Researcher: How does an antibody grip a largely helical surface where charged side chains lie among aromatic and aliphatic ones? That is the problem posed by this site on the DUF4375 domain-containing protein from Methanococcus maripaludis.

The target sequence is: MGADLYIEDKIGNNLGYFRDAYNDSNVFWKFEGSYWEMIDLAREEIYSEVDCEKAISYMEEKLANDEVFEKNISDLLDVEQEYFRKEAEKLKKFVKKARDVLNGKNDGRIIFSV

The starting antibody Fv is: VH: QVQLVQSGAEVKKPGASVKVSCKASGYNIEFYQLNWMRQAPGQGLEWMGWILRIFDRTKYADKFQGRVTFTLDTSISTAYMELSRLRSDDTAVYYCARFSLLYPGLDYWGQGTLVTVSS VL: DVVMTQSPLSLPVTLGQPASISCRSSQSIDDSDPFSSLHWYLQKPGQSPQLLIYKVSNRYSGVPDRFSGSGSGTDFTLKISRVEAEDVGVYYCMQYLNRRATFGQGTKLEIK

Folding the sequences together gives this model.
């Protein structure tokens, strides 16, 4: 079980995808972020441009906090730390792509399925 | 290091309003849920609600709906709780506390602000 | 609202003896919501409350292992295996179902 994050163009082609777990493997949680806080009452809706800006801004702020992330994984085994660093990199790339879509570089929408 | 520092004690008359401040340091207050609680003398903790500024969301306990307002001034990293139409049973210590997603739970608390409402 | 009922409300304990605090909720506490769960807070005399146990059984940073939490559904328990003088204070359970928190009434632990 987990959160599925999508970027789609207007005709439904996939422009980006990220999946995060609802357990100890959740990478966004290591940045002290929560998908449930982003999409609480609207989790079944495609975000409007305004709502997408807030969601992307929230993710950008949390993901910029590398010190919090490194602290929160510091007690884990080396292989687990490597796993989280790889997943964090993937999530950051997804958010950069989502920002590009929001700024009009790709005519599409962002979908959060949690 | 996360810290929440609240404004000083207040004495108010019934019917007035009070605005308690909570200044945050060590994190960006806009992107974290901030909760407000109170504790009447000799009584237990009572949850009043929370604010999450980034999504313009607030939740107020039903008891306080219509009398309480939470706001933030992000430029000075400060949250406010305003309680109107005060009565003597609003006499309490008021607390702010940050909600942490790691646990989850209220991991950092302000020192409390005594509000006394008396005729 | 979800009502949290603690017992006992007053708990005098001899140093070194075990202590047990019960918390019962009016609705089942279900971990399907990542924010929902049962937590414990300690308020020492003259201090703000502090997080003690989160998600039923997990000790917050710096909490001694003599503290343990258990339970499920509507019934939850906090145990102290050997009470020390520093454990004096008021213990609160708290739930956060549907983004709405409620606290138990508190249990005042005192040394006899």

Modeller: Every structure and effect here comes from prediction, with no confirmation by experiment. H: and L: mark the antibody's heavy and light chains, target residues have no prefix, and numbering is sequential along each chain. Each variant is made from the best design so far, the template.

Researcher: Should the variant with L to R at position H:52 be considered a downgrade from the template?

Modeller: Yes, a large predicted downgrade. H:L52, in CDR-H2, rests against E37. Arginine might seem a natural partner for that glutamate, but the variant has no reliable pose. Perhaps the space suits only a compact, nonpolar side chain.

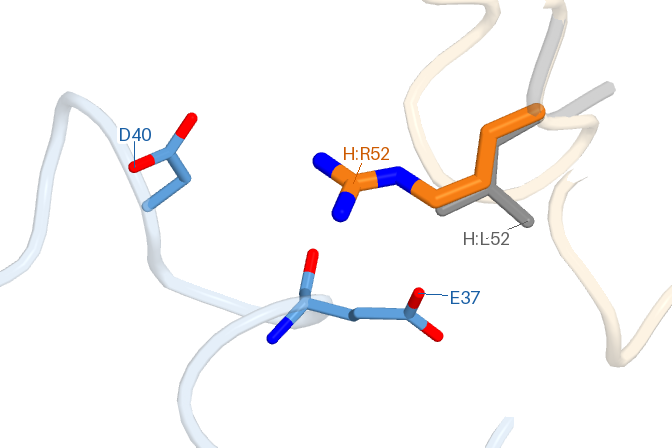
L to R at position H:52, overlaid on the template's pose, with the old side chain gray, the new one orange, and target residues E37 and D40 blue. Here and below, any dashes link polar atoms that lie close in one sampled model; some don't hold up in repeat predictions, and the text doesn't count them.

Researcher: Is binding preserved, improved, or reduced following F to H at position H:31?

Modeller: Greatly reduced, in the prediction. H:F31, in CDR-H1, lies against Y58 and E61 while its backbone hydrogen-bonds to K62. With histidine the placement becomes uncertain, suggesting that a smaller, more polar ring cannot replace that packing.

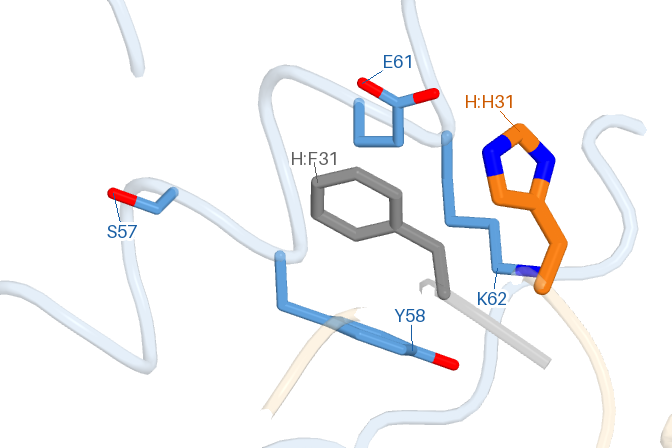
F to H at position H:31, with target residues S57, Y58, E61 and K62.

Researcher: With F to M at position H:55, is binding tightened or loosened?

Modeller: Much loosened, by the look of the prediction. H:F55, in CDR-H2, nestles among E37, M38, K54, A55 and Y58. Methionine is also hydrophobic, yet no dependable complex emerges, so the ring's shape probably matters.

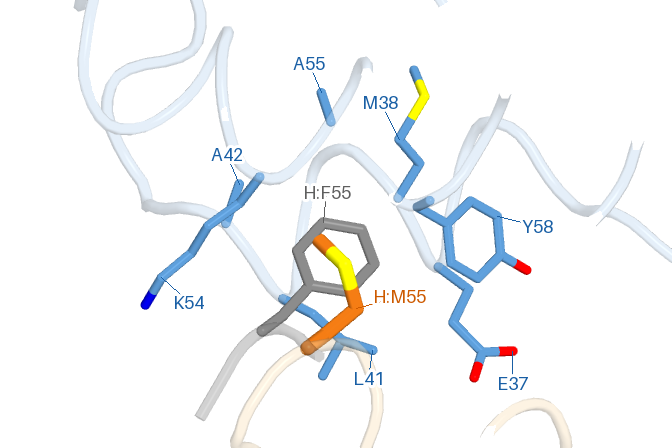
F to M at position H:55, with target residues including E37, M38, K54, A55 and Y58.

Researcher: Would one anticipate weaker binding with Y to L at position H:32?

Modeller: Yes, far weaker binding is anticipated. H:Y32, in CDR-H1, both leans on the target's E32 and hydrogen-bonds to it. Leucine has neither ring nor hydroxyl, which may be why the variant finds no convincing pose.

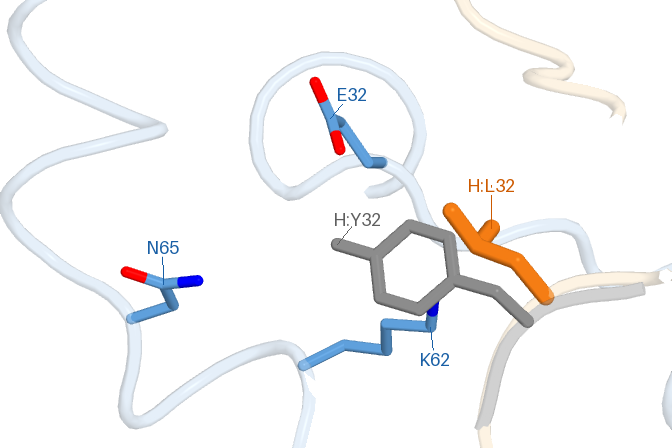
Y to L at position H:32, overlaid on the template's pose, with target residues E32, K62 and N65.

Researcher: Does the variant with D to A at position H:56 retain less affinity than the template?

Modeller: Yes, it is predicted to retain less. H:D56, in CDR-H2, forms a salt bridge with K54. Alanine cannot, and the binding geometry becomes doubtful, so the charge pair likely helps anchor this loop.

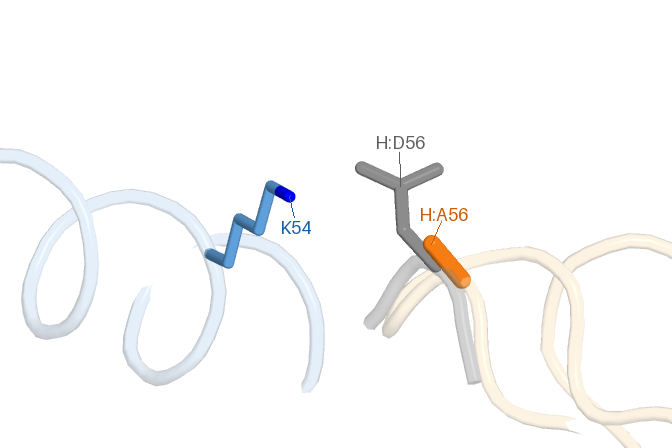
D to A at position H:56, with target residue K54.

Researcher: Should we count L to F at position H:101 as a downgrade?

Modeller: No, a large predicted upgrade, and this variant becomes the template. In CDR-H3, leucine touches G33, S34 and E37, while phenylalanine touches just S34 and E37. Contacts of H:L102 with E32 and L:F35 with E37 also fade. A flat ring may fit this surface better, but the contacts alone do not explain the gain.

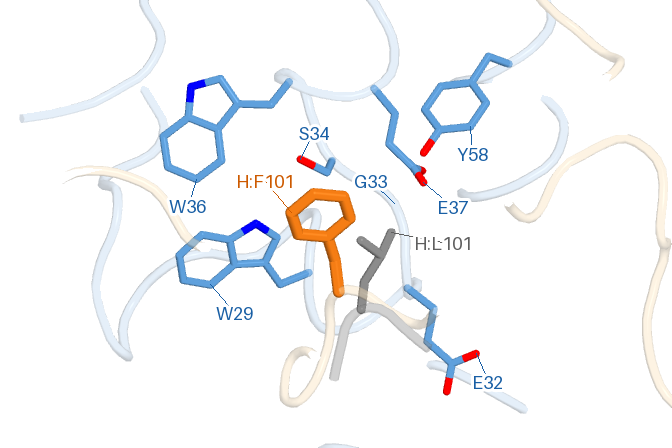
L to F at position H:101, with target residues including W29, G33, S34, W36 and E37.

Researcher: Following F to L at position L:35, is binding preserved, improved, or reduced?

Modeller: Preserved, as modelled, and the template stays. L:F35, in CDR-L1, now only grazes W36 and E37, and leucine makes no consistent contact. There seems to be little here to lose.

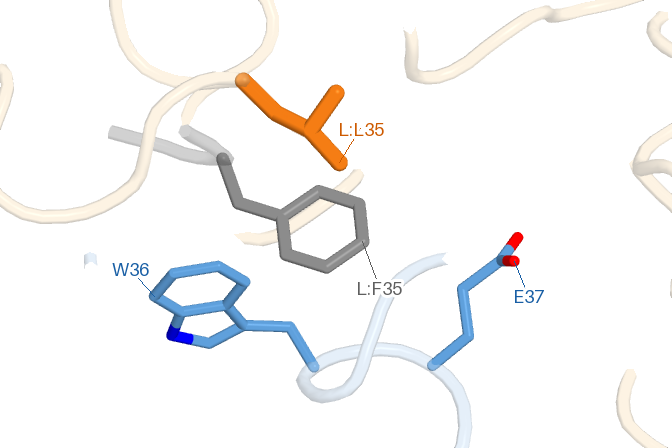
F to L at position L:35, with target residues W36 and E37.

Researcher: Does S to N at position H:100 tighten or loosen binding?

Modeller: It tightens predicted binding, so the mutation joins H:F101 in the template. This CDR-H3 serine hardly reaches E32, whereas asparagine sits against it and forms a hydrogen bond. The longer side chain plausibly brings a donor within reach of the glutamate.

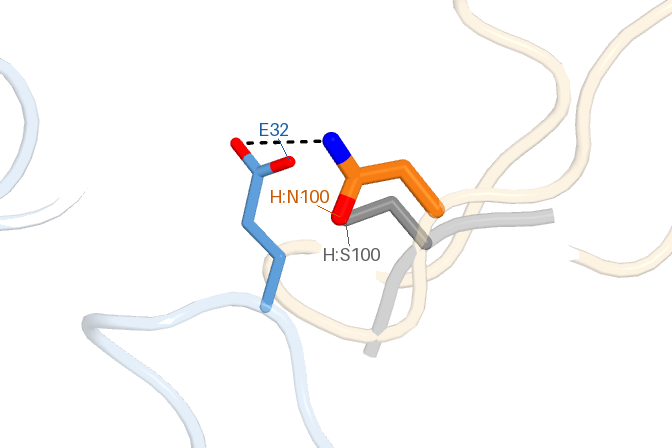
S to N at position H:100, with target residue E32.

Researcher: Would one expect the variant with P to M at position L:34 to bind less well?

Modeller: No, comparable binding is expected, and the template keeps proline. In CDR-L1, proline rests on W36, while methionine meets W29 instead, and L:R99 gains a salt bridge with E37. The exchange appears roughly even.

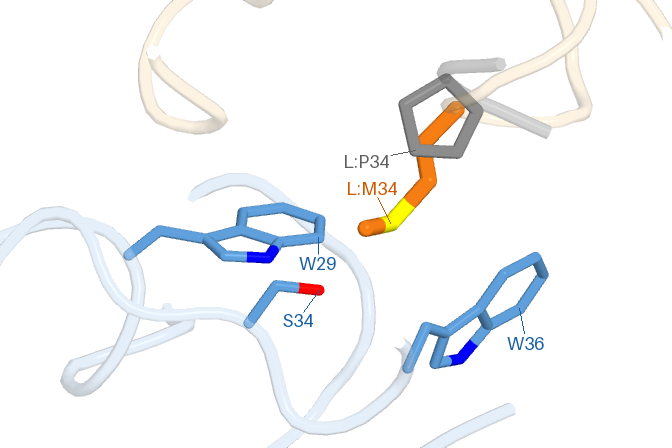
P to M at position L:34, with target residues W29, S34 and W36.

Researcher: Is less affinity retained with F to W at position H:55?

Modeller: Yes, far less is predicted. Tryptophan keeps M38, K54 and A55, adds L41 and hydrogen-bonds to the backbone of E37. H:Q33 and L:F35 also gain contacts with E37. However, the ring's packing against Y58 disappears, as does the hydrogen bond from H:R57 to the E37 backbone. The bulkier ring probably disturbs a close fit, and the new contacts do not compensate.

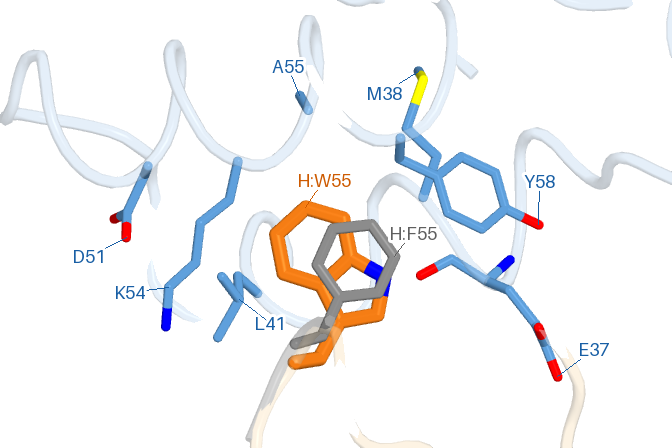
F to W at position H:55, with target residues including E37, M38, L41, K54 and Y58.

Researcher: Is D to P at position H:107 a downgrade from the template?

Modeller: Yes, a predicted downgrade. Neither residue holds any steady contact with the target, yet H:Y32 lets go of E32 and lies against K62, while H:N28 touches E61. Proline may reshape the base of CDR-H3 and so disturb the neighbouring CDR-H1.

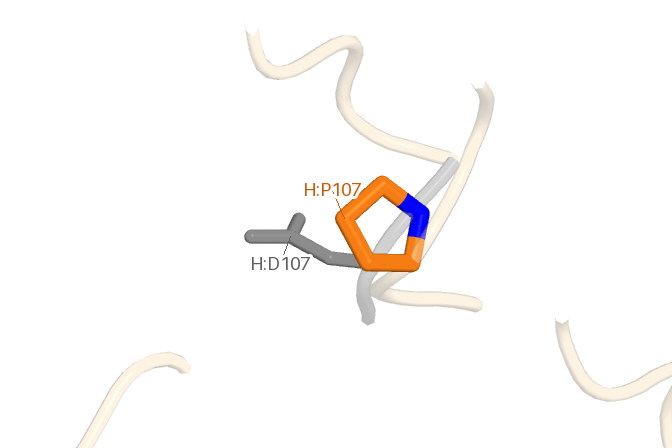
D to P at position H:107, with no target residue near enough to be drawn.

Researcher: Is binding preserved, improved, or reduced following L to Y at position L:97?

Modeller: Preserved, according to the prediction, and the template is unchanged. Neither side chain at this CDR-L3 position engages the target consistently, so the added ring and hydroxyl seem to go unused.

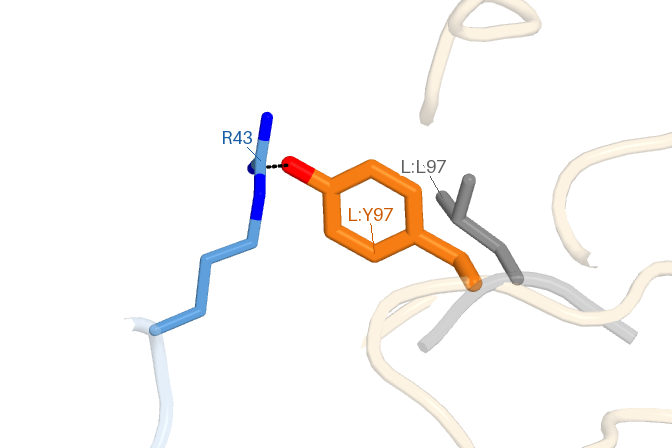
L to Y at position L:97, with target residue R43.

Researcher: With P to A at position L:34, is binding tightened or loosened?

Modeller: Seemingly neither, as computed, so proline stays. Alanine touches W36 just as proline does. Together with the methionine variant, this suggests that proline's rigid ring is dispensable here.

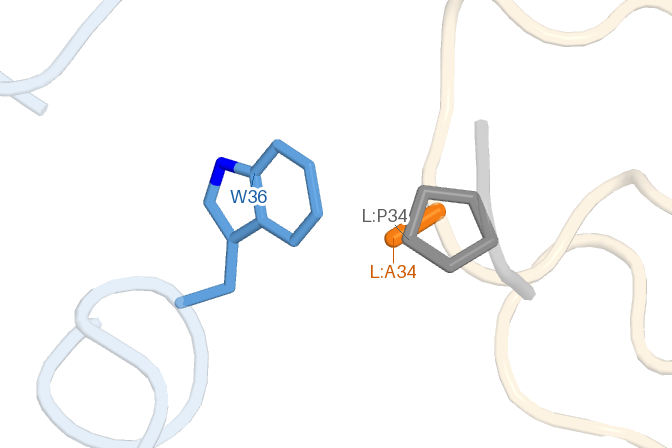
P to A at position L:34, with target residue W36.

Researcher: Would one anticipate poorer binding from R to N at position H:98?

Modeller: Yes, weaker binding is anticipated. H:R98, in CDR-H3, forms a salt bridge with E32 in the starting design but only brushes it in the template. Asparagine makes no lasting contact, and H:Y32 again trades E32 for K62, although L:R99 gains a salt bridge with E37. Arginine may matter mainly by keeping H:Y32 and E32 together.

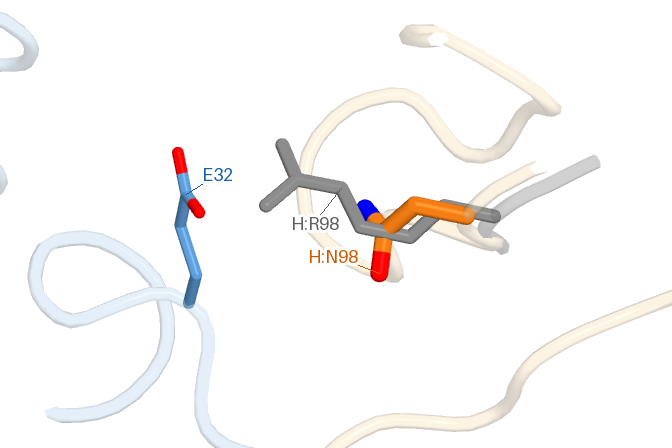
R to N at position H:98, with target residue E32.

Researcher: Does the variant with L to I at position H:52 retain less affinity?

Modeller: No, its predicted affinity is about the same, and the template keeps leucine. Both isomers rest against E37. Given the arginine result, moderate size and nonpolar character appear more important than branching.

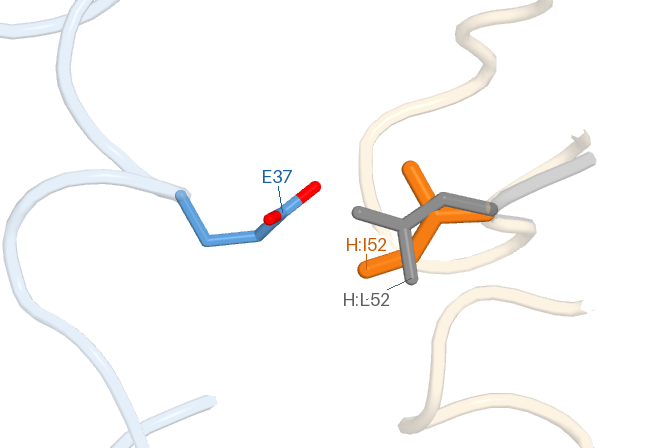
L to I at position H:52, with target residue E37.

Researcher: Should R to E at position H:98 be considered a downgrade?

Modeller: Yes, a predicted downgrade. Glutamate loses arginine's faint contact with E32, H:Y32 leaves E32 for K62, and L:R99 pairs with E37. Since neutral asparagine does the same, losing arginine is a likelier cause than charge repulsion alone.

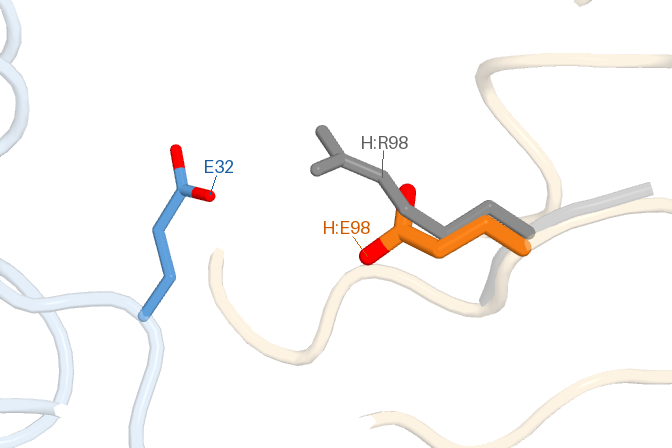
R to E at position H:98, with target residue E32.

Researcher: Which design comes out best overall?

Modeller: The one combining L to F at position H:101 with S to N at position H:100. It is predicted to bind far better than the starting design, with a confidently modelled interface.

Its sequence is: VH: QVQLVQSGAEVKKPGASVKVSCKASGYNIEFYQLNWMRQAPGQGLEWMGWILRIFDRTKYADKFQGRVTFTLDTSISTAYMELSRLRSDDTAVYYCARFNFLYPGLDYWGQGTLVTVSS VL: DVVMTQSPLSLPVTLGQPASISCRSSQSIDDSDPFSSLHWYLQKPGQSPQLLIYKVSNRYSGVPDRFSGSGSGTDFTLKISRVEAEDVGVYYCMQYLNRRATFGQGTKLEIK

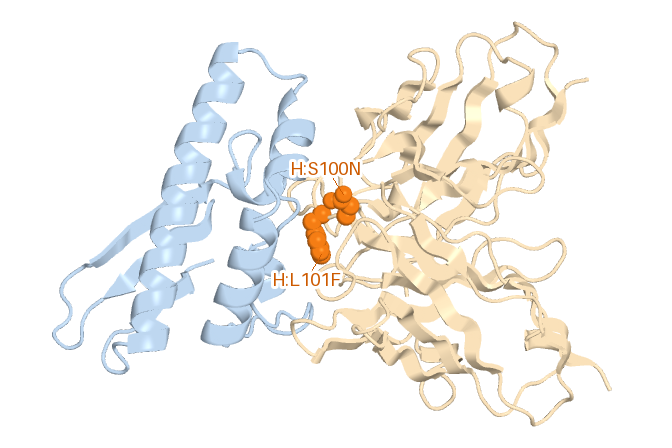
The whole final complex, with the target pale blue, the binder pale orange, and the changed side chains H:N100 and H:F101 as orange spheres.

Researcher: What does this target want from a binder?

Modeller: The predictions favor an interface carried by the heavy chain, with three phenylalanines: H:F31 against Y58 and E61, H:F55 among E37, M38, K54, A55 and Y58, and H:F101 over S34. Around them, they favor hydrogen bonds to E32 from H:Y32 and H:N100, an acidic H:D56 opposite K54, and leucine or isoleucine at H:52. H:R98 and H:D107 are worth keeping despite little direct contact, apparently because they support H:Y32.

They argue against arginine at H:52, histidine at H:31, leucine at H:32, and either a flexible chain or a larger ring at H:55. Positions L:34, L:35 and L:97 tolerate the mutations tried, but show no predicted gain from them.